Side-chain replacements in a nanobody against ribosomal protein L22

The starting design was a 119-residue nanobody (VHH), modeled against a helical face and neighboring strand of 50S ribosomal protein L22 from Candidatus Legionella polyplacis.

Target sequence: MEVKVKLKNAPISAQKCKLIVNVIRNKTLSDSINILRFLPKKGARILLKMLESLISNAENNHNIDIDSLKISVIYVNDGIKFKRIVPRAKGRSNKIYKKFCHIVIKASDGGKVN

Starting binder sequence: EVQLLESGGGLVQPGGSLRLSCAASGRISSAISVAWFRQAPGKERELVSEITYSGRIEYADSVKGRFTISRDNSKNTLYLQMNSLKPEDTAVYYCNAWNMTGEEVEFYWGQGTLVTVSS

Numbering is sequential along each chain and follows no antibody scheme. The binder's CDR3 ran along the target strand from Lys4 to Lys8 and reached across to the helix carrying Ile46, Lys49, Ser53 and Asn57. CDR1 and CDR2 met the same helix around Glu52, while framework Phe37 lay against the target's Arg45. All structures and outcomes described here are computed predictions, unverified by experiment.

Step 1. The complex with the binder bearing glutamate 103 to leucine was likely far looser than with the starting design, the initial running best. This CDR3 glutamate had formed a salt bridge with the target's Lys4 and a backbone hydrogen bond with Lys6. The variant could not be placed reliably, perhaps because leucine offered the lysine no polar partner.

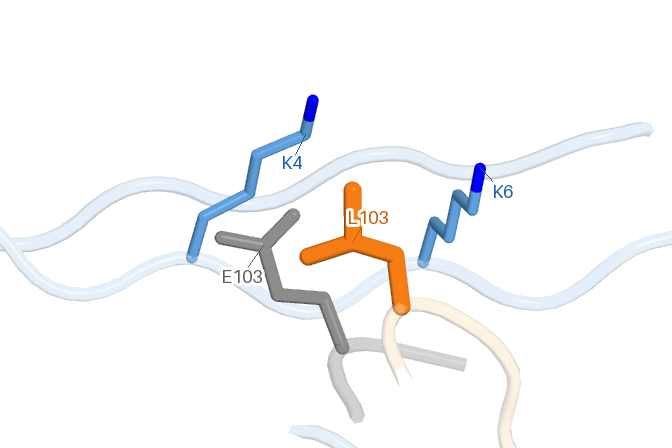
Glutamate 103 to leucine, laid onto the earlier pose near target Lys4 and Lys6, with the old side chain gray, the new one orange and target residues blue. Dashes in these pictures mark polar contacts in a single prediction; a bond that most other predictions lack is treated as absent in the text.

Step 2. Our model suggested that serine 33 to glutamate greatly hindered recognition of the target. The CDR1 serine had only grazed the target's Lys49, and no dependable binding position emerged for the variant. Although glutamate could in principle pair with that lysine, it may have crowded acidic charge near target Glu52 and binder Glu50.

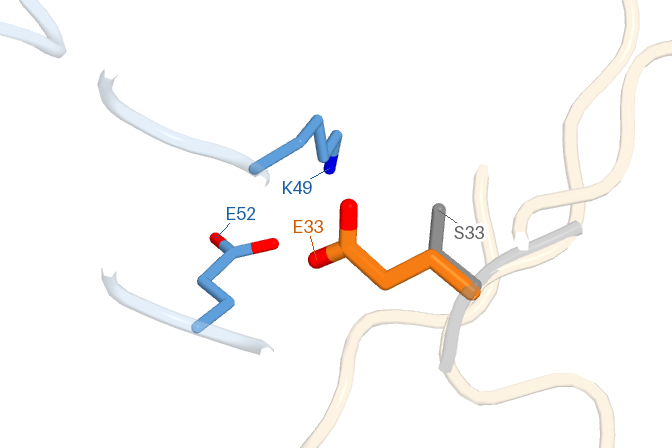
Serine 33 to glutamate, laid onto the earlier pose, with target Lys49 and Glu52.

Step 3. Tryptophan 98 to aspartate, placed in the running best, seemed highly unfavorable to predicted binding. The CDR3 tryptophan had rested on the target's Leu7, Ile46 and Lys49, spanning strand and helix. The variant's placement was uncertain, but a small, charged side chain would be a poor cover for this largely nonpolar patch.

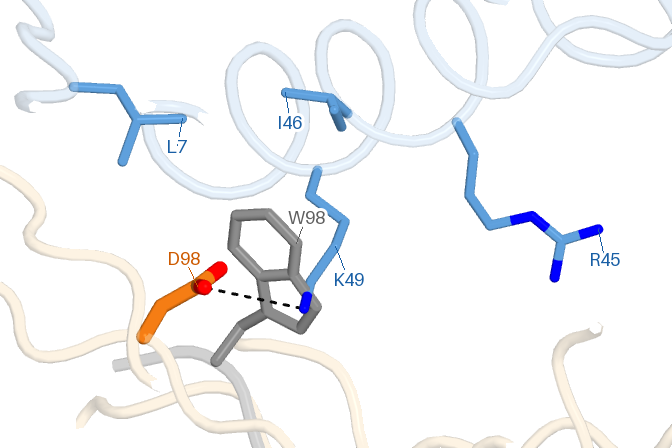
Tryptophan 98 to aspartate, with target Leu7, Arg45, Ile46 and Lys49.

Step 4. For the variant glutamate 50 to lysine, predicted affinity decreased sharply relative to the running best. This CDR2 glutamate had formed salt bridges with the target's Arg45 and Lys49, despite lying near Glu52. Reversing its charge probably turned those attractions into repulsion, and no convincing arrangement was found.

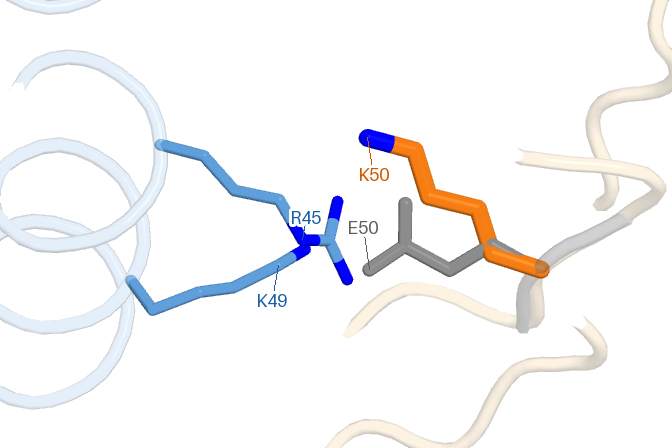
Glutamate 50 to lysine, laid onto the earlier pose, with target Arg45 and Lys49.

Step 5. After tryptophan 98 to leucine, the binder was predicted to hold the target far more loosely than the running best did. It could not be positioned with confidence. Leucine kept the position nonpolar, so the contact with target Leu7, Ile46 and Lys49 apparently also needed the breadth of the indole ring.

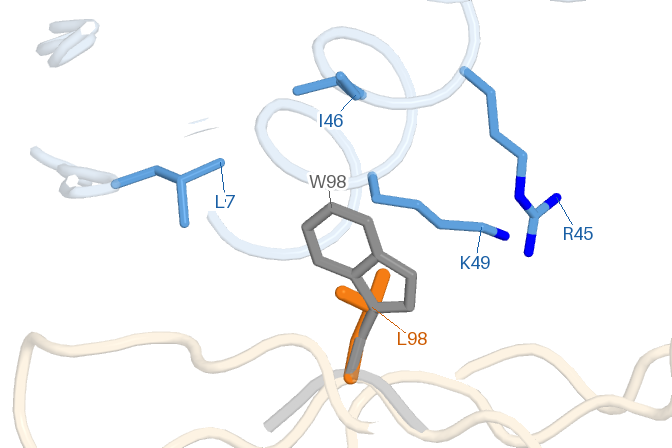
Tryptophan 98 to leucine, laid onto the earlier pose, with target Leu7, Arg45, Ile46 and Lys49.

Step 6. When tyrosine 53 to arginine was modeled, the complex was strongly destabilized. The CDR2 tyrosine had lain against the target's Glu52 and Ile55, whereas the variant had no trustworthy placement. A positive charge near that glutamate seemingly could not make up for losing a flat ring against the helix.

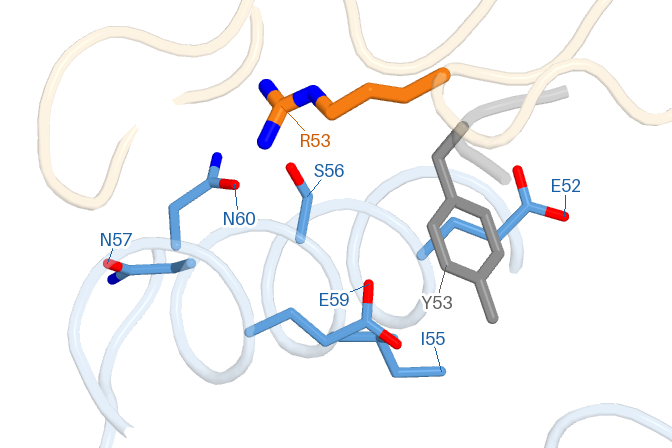
Tyrosine 53 to arginine, laid onto the earlier pose, with target residues including Glu52, Ile55, Ser56 and Glu59.

Step 7. The complex with the binder bearing serine 33 to aspartate was likely much looser than with the running best. Its geometry was unresolved, so nothing showed what replaced serine's light contact with target Lys49. Both acids had now fared badly, suggesting that glutamate's length was not the sole problem.

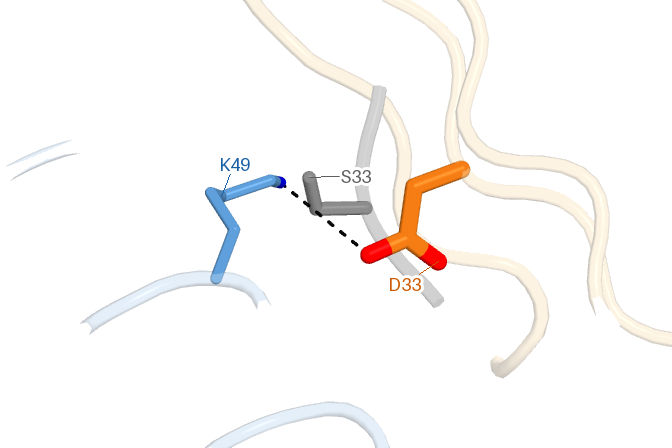
Serine 33 to aspartate, with target Lys49.

Step 8. Our model suggested that valine 105 to tyrosine severely hindered recognition. This CDR3 valine had touched the target's Val5 and Leu7 while its backbone bonded to that of Lys6. The variant found no reliable fit, possibly because a long, rigid ring could not sit between strand and helix without disturbing the backbone pairing.

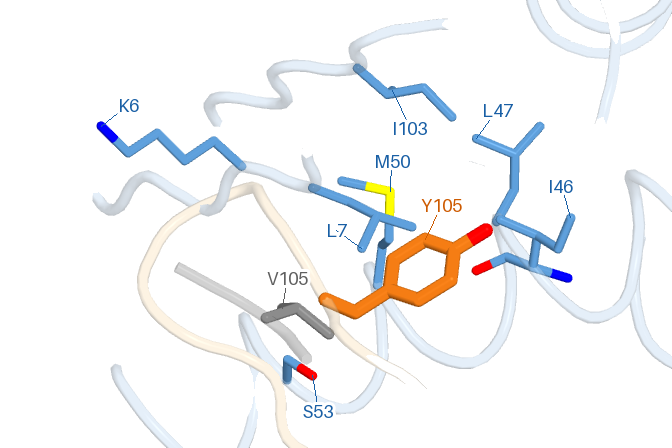
Valine 105 to tyrosine, laid onto the earlier pose, with target residues including Lys6, Leu7, Ile46, Met50 and Ser53.

Step 9. Isoleucine 32 to tyrosine seemed very unfavorable to predicted binding when placed in the running best. The CDR1 isoleucine had sat against the target's Glu52 and Ser53. The variant's contacts could not be established, though tyrosine may have been too bulky so close to the helix.

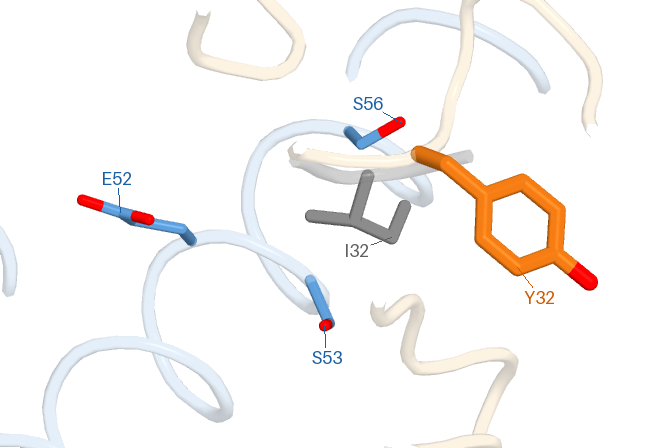
Isoleucine 32 to tyrosine, laid onto the earlier pose, with target Glu52, Ser53 and Ser56.

Step 10. With serine 33 to tryptophan on the binder, computed affinity fell far below that of the running best. Serine's marginal contact with target Lys49 gave way to a complex of uncertain arrangement. Together with the acids, this suggested that the position suited a small, uncharged residue.

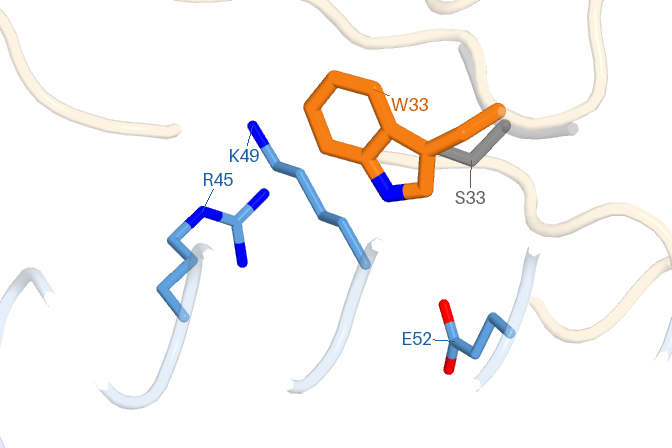
Serine 33 to tryptophan, with target Arg45, Lys49 and Glu52.

Step 11. After glutamate 103 to glycine, the binder was expected to grip the target much more loosely than the running best did. No credible placement emerged. Glycine removed the side chain that had paired with target Lys4, and its flexibility may also have loosened the backbone bond to Lys6. The starting design remained the running best.

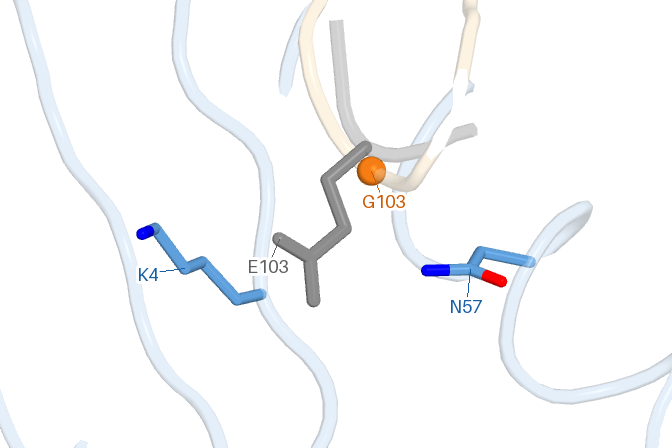
Glutamate 103 to glycine, with target Lys4 and Asn57.

Step 12. When methionine 100 to arginine was modeled, the complex was stabilized. At this CDR3 position, arginine kept methionine's packing against the target's Ser53 and Asn57 and added hydrogen bonds to Ser56 and Asn57. A long side chain with a polar tip probably suited this polar stretch of helix better. Although binder Val105 lost contact with target Leu7, the replacement was carried forward.

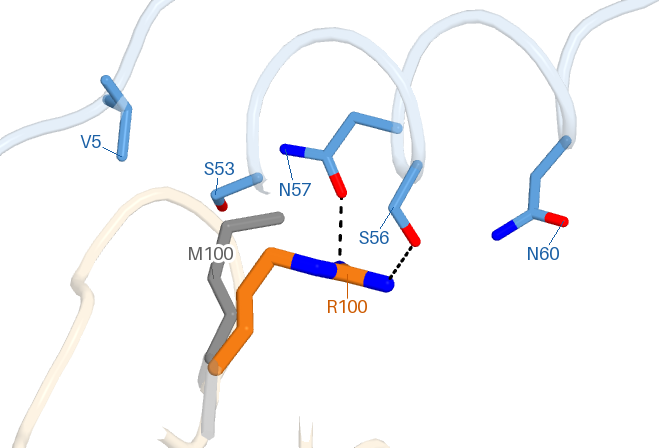
Methionine 100 to arginine, with target Val5, Ser53, Ser56, Asn57 and Asn60.

Step 13. The complex with the binder bearing valine 105 to leucine was likely far tighter than with the running best. Leucine preserved the contact with target Val5 and the backbone bond to Lys6, and also reached Lys49, Met50 and Ser53 on the helix. Binder Glu104 gained a salt bridge to target Lys6. Leucine apparently filled a space that valine underfilled and tyrosine did not fit, and it joined Arg100 in the running best.

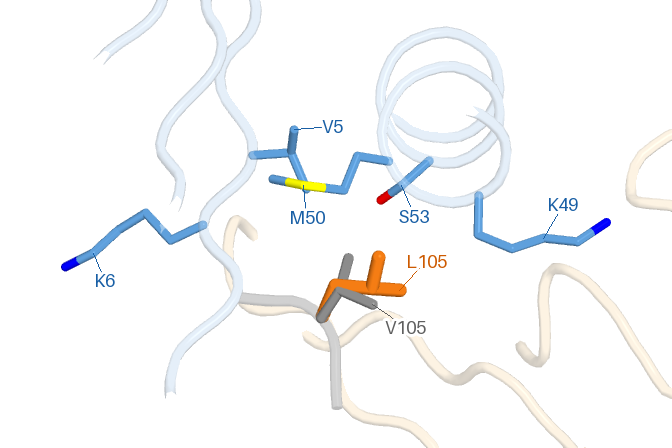
Valine 105 to leucine, with target Val5, Lys6, Lys49, Met50 and Ser53.

Step 14. Our model suggested that asparagine 99 to tyrosine did not appreciably affect recognition. Neither residue made lasting contact with the target from this CDR3 position. Target Glu52 lost both its packing with binder Ile32 and its proximity to the like-charged binder Glu50, changes that may have offset each other. Asparagine was retained.

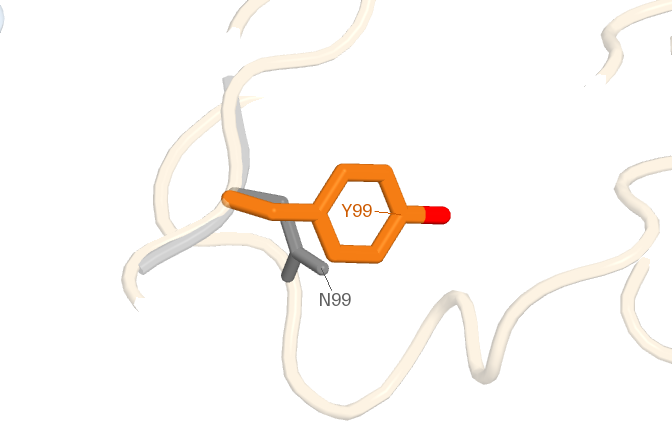
Asparagine 99 to tyrosine, with no target residue close enough to be drawn.

Step 15. Tyrosine 53 to arginine, now placed in the running best containing Arg100 and Leu105, seemed strongly unfavorable to predicted binding. Arginine hydrogen bonded to target Ser56 but gave up the packing against Glu52 and Ile55. Salt bridges from binder Glu58 to target Arg37 and from binder Glu104 to target Lys6 also disappeared. These losses apparently outweighed both the new bond and the separation of binder Glu50 from target Glu52, so tyrosine stayed.

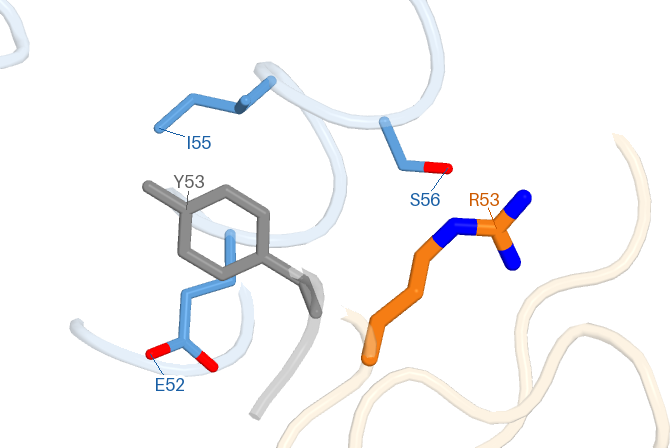
Tyrosine 53 to arginine, with target Glu52, Ile55 and Ser56.

Step 16. For the variant serine 54 to glycine, predicted affinity increased relative to the running best. Neither residue engaged the target steadily, but the neighboring binder Tyr53 gained packing against target Ser56 and a hydrogen bond to Glu59. Binder Glu50 also no longer lay close to target Glu52. Glycine permits backbone angles that other residues resist, which may have let CDR2 settle against the helix. It was carried forward.

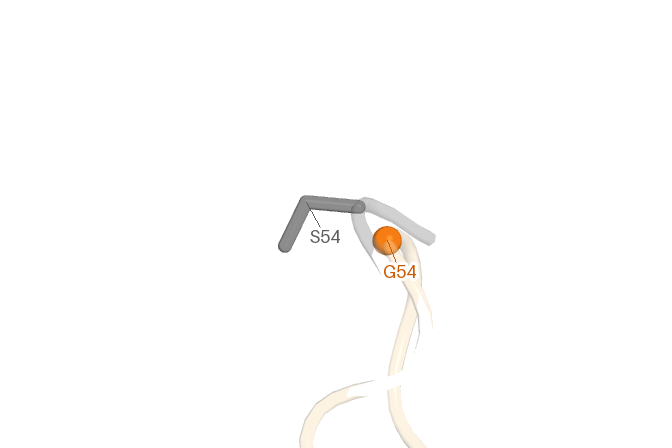
Serine 54 to glycine, with no target residue near enough to be shown.

Step 17. After glutamate 103 to aspartate, the binder was predicted to hold the target about as tightly as the running best did. Glutamate by now touched target Lys4 without a salt bridge. Aspartate kept that contact and the backbone bond to Lys6, adding a hydrogen bond to target Asn57 that brought no evident benefit. Either acid seemed to serve, and glutamate was kept.

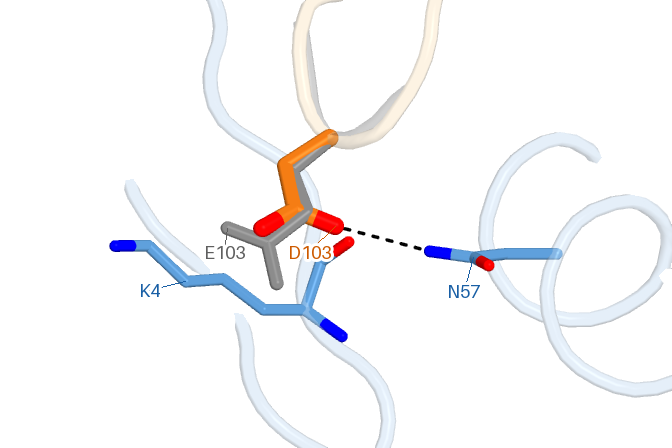
Glutamate 103 to aspartate, with target Lys4 and Asn57.

Step 18. When phenylalanine 107 to aspartate was modeled, the complex was greatly destabilized. The CDR3 phenylalanine had covered the target's Leu7 and Pro11, whereas aspartate made no persistent contact. A hydrogen bond from binder Asn96 to target Arg45 was lost too. Uncovering the nonpolar patch was the probable cause, and phenylalanine stayed.

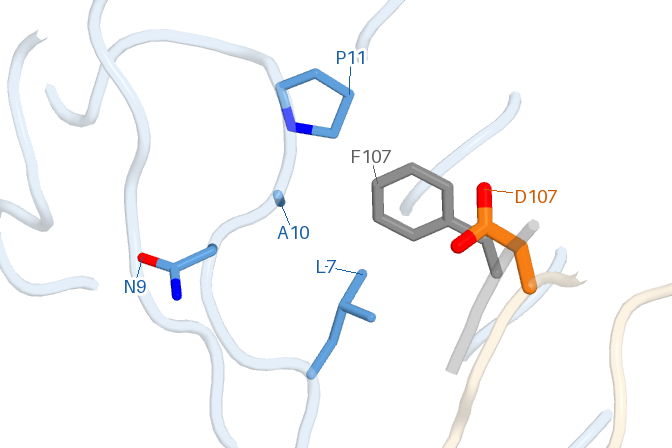
Phenylalanine 107 to aspartate, with target Leu7, Asn9, Ala10 and Pro11.

Step 19. The complex with the binder bearing leucine 105 to arginine was likely far looser than with the running best. Leucine had nestled among the target's Val5, Lys49, Met50 and Ser53, while the variant could not be seated reliably. Burying a positive charge there, beside a lysine, was presumably costly, and leucine was retained.

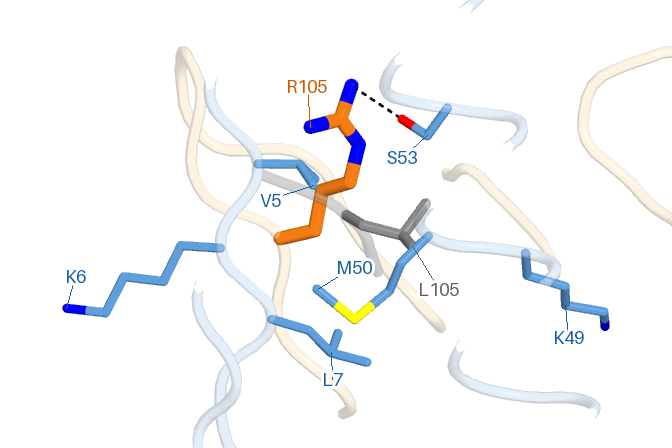
Leucine 105 to arginine, with target Val5, Lys6, Leu7, Lys49, Met50 and Ser53.

The best design overall combined methionine 100 to arginine, valine 105 to leucine and serine 54 to glycine. It was predicted to bind far better than the starting design, and its interface was modeled with confidence.

Final binder sequence: EVQLLESGGGLVQPGGSLRLSCAASGRISSAISVAWFRQAPGKERELVSEITYGGRIEYADSVKGRFTISRDNSKNTLYLQMNSLKPEDTAVYYCNAWNRTGEELEFYWGQGTLVTVSS

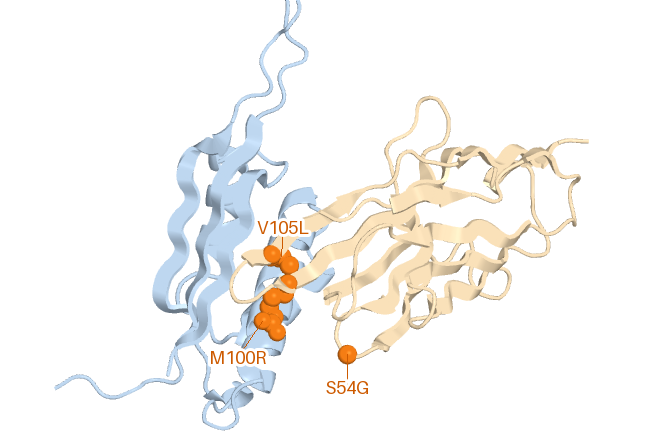
The whole final complex, with the target pale blue, the binder pale orange and the side chains that differ from the start as orange spheres.

Against this target, the predictions favored a CDR3 that paired with the strand and filled the nonpolar surface beside it. Binder positions 103 and 105 supplied backbone bonds to target Lys6. Broad aromatic residues suited binder position 98, over target Leu7, Ile46 and Lys49, and position 107, over target Leu7 and Pro11. Position 105 did best with leucine, long enough to reach target Met50 and responsible for the largest predicted gain.

Around that core, the predictions favored an acid at binder position 50 for target Arg45 and Lys49, either acid at 103 beside target Lys4, and arginine at 100 for the polar surface at target Ser56 and Asn57. Along the helix they favored the binder's aliphatic Ile32, small Ser33 and aromatic Tyr53, with glycine at 54 apparently helping indirectly.

The predictions argued against reversing the charge at binder position 50, removing the acid at 103, enlarging 32 to tyrosine, putting acids or bulk at 33, and placing tyrosine or arginine at 105. They also favored keeping the rings at 53, 98 and 107, where every nonaromatic replacement tried was modeled to bind far worse.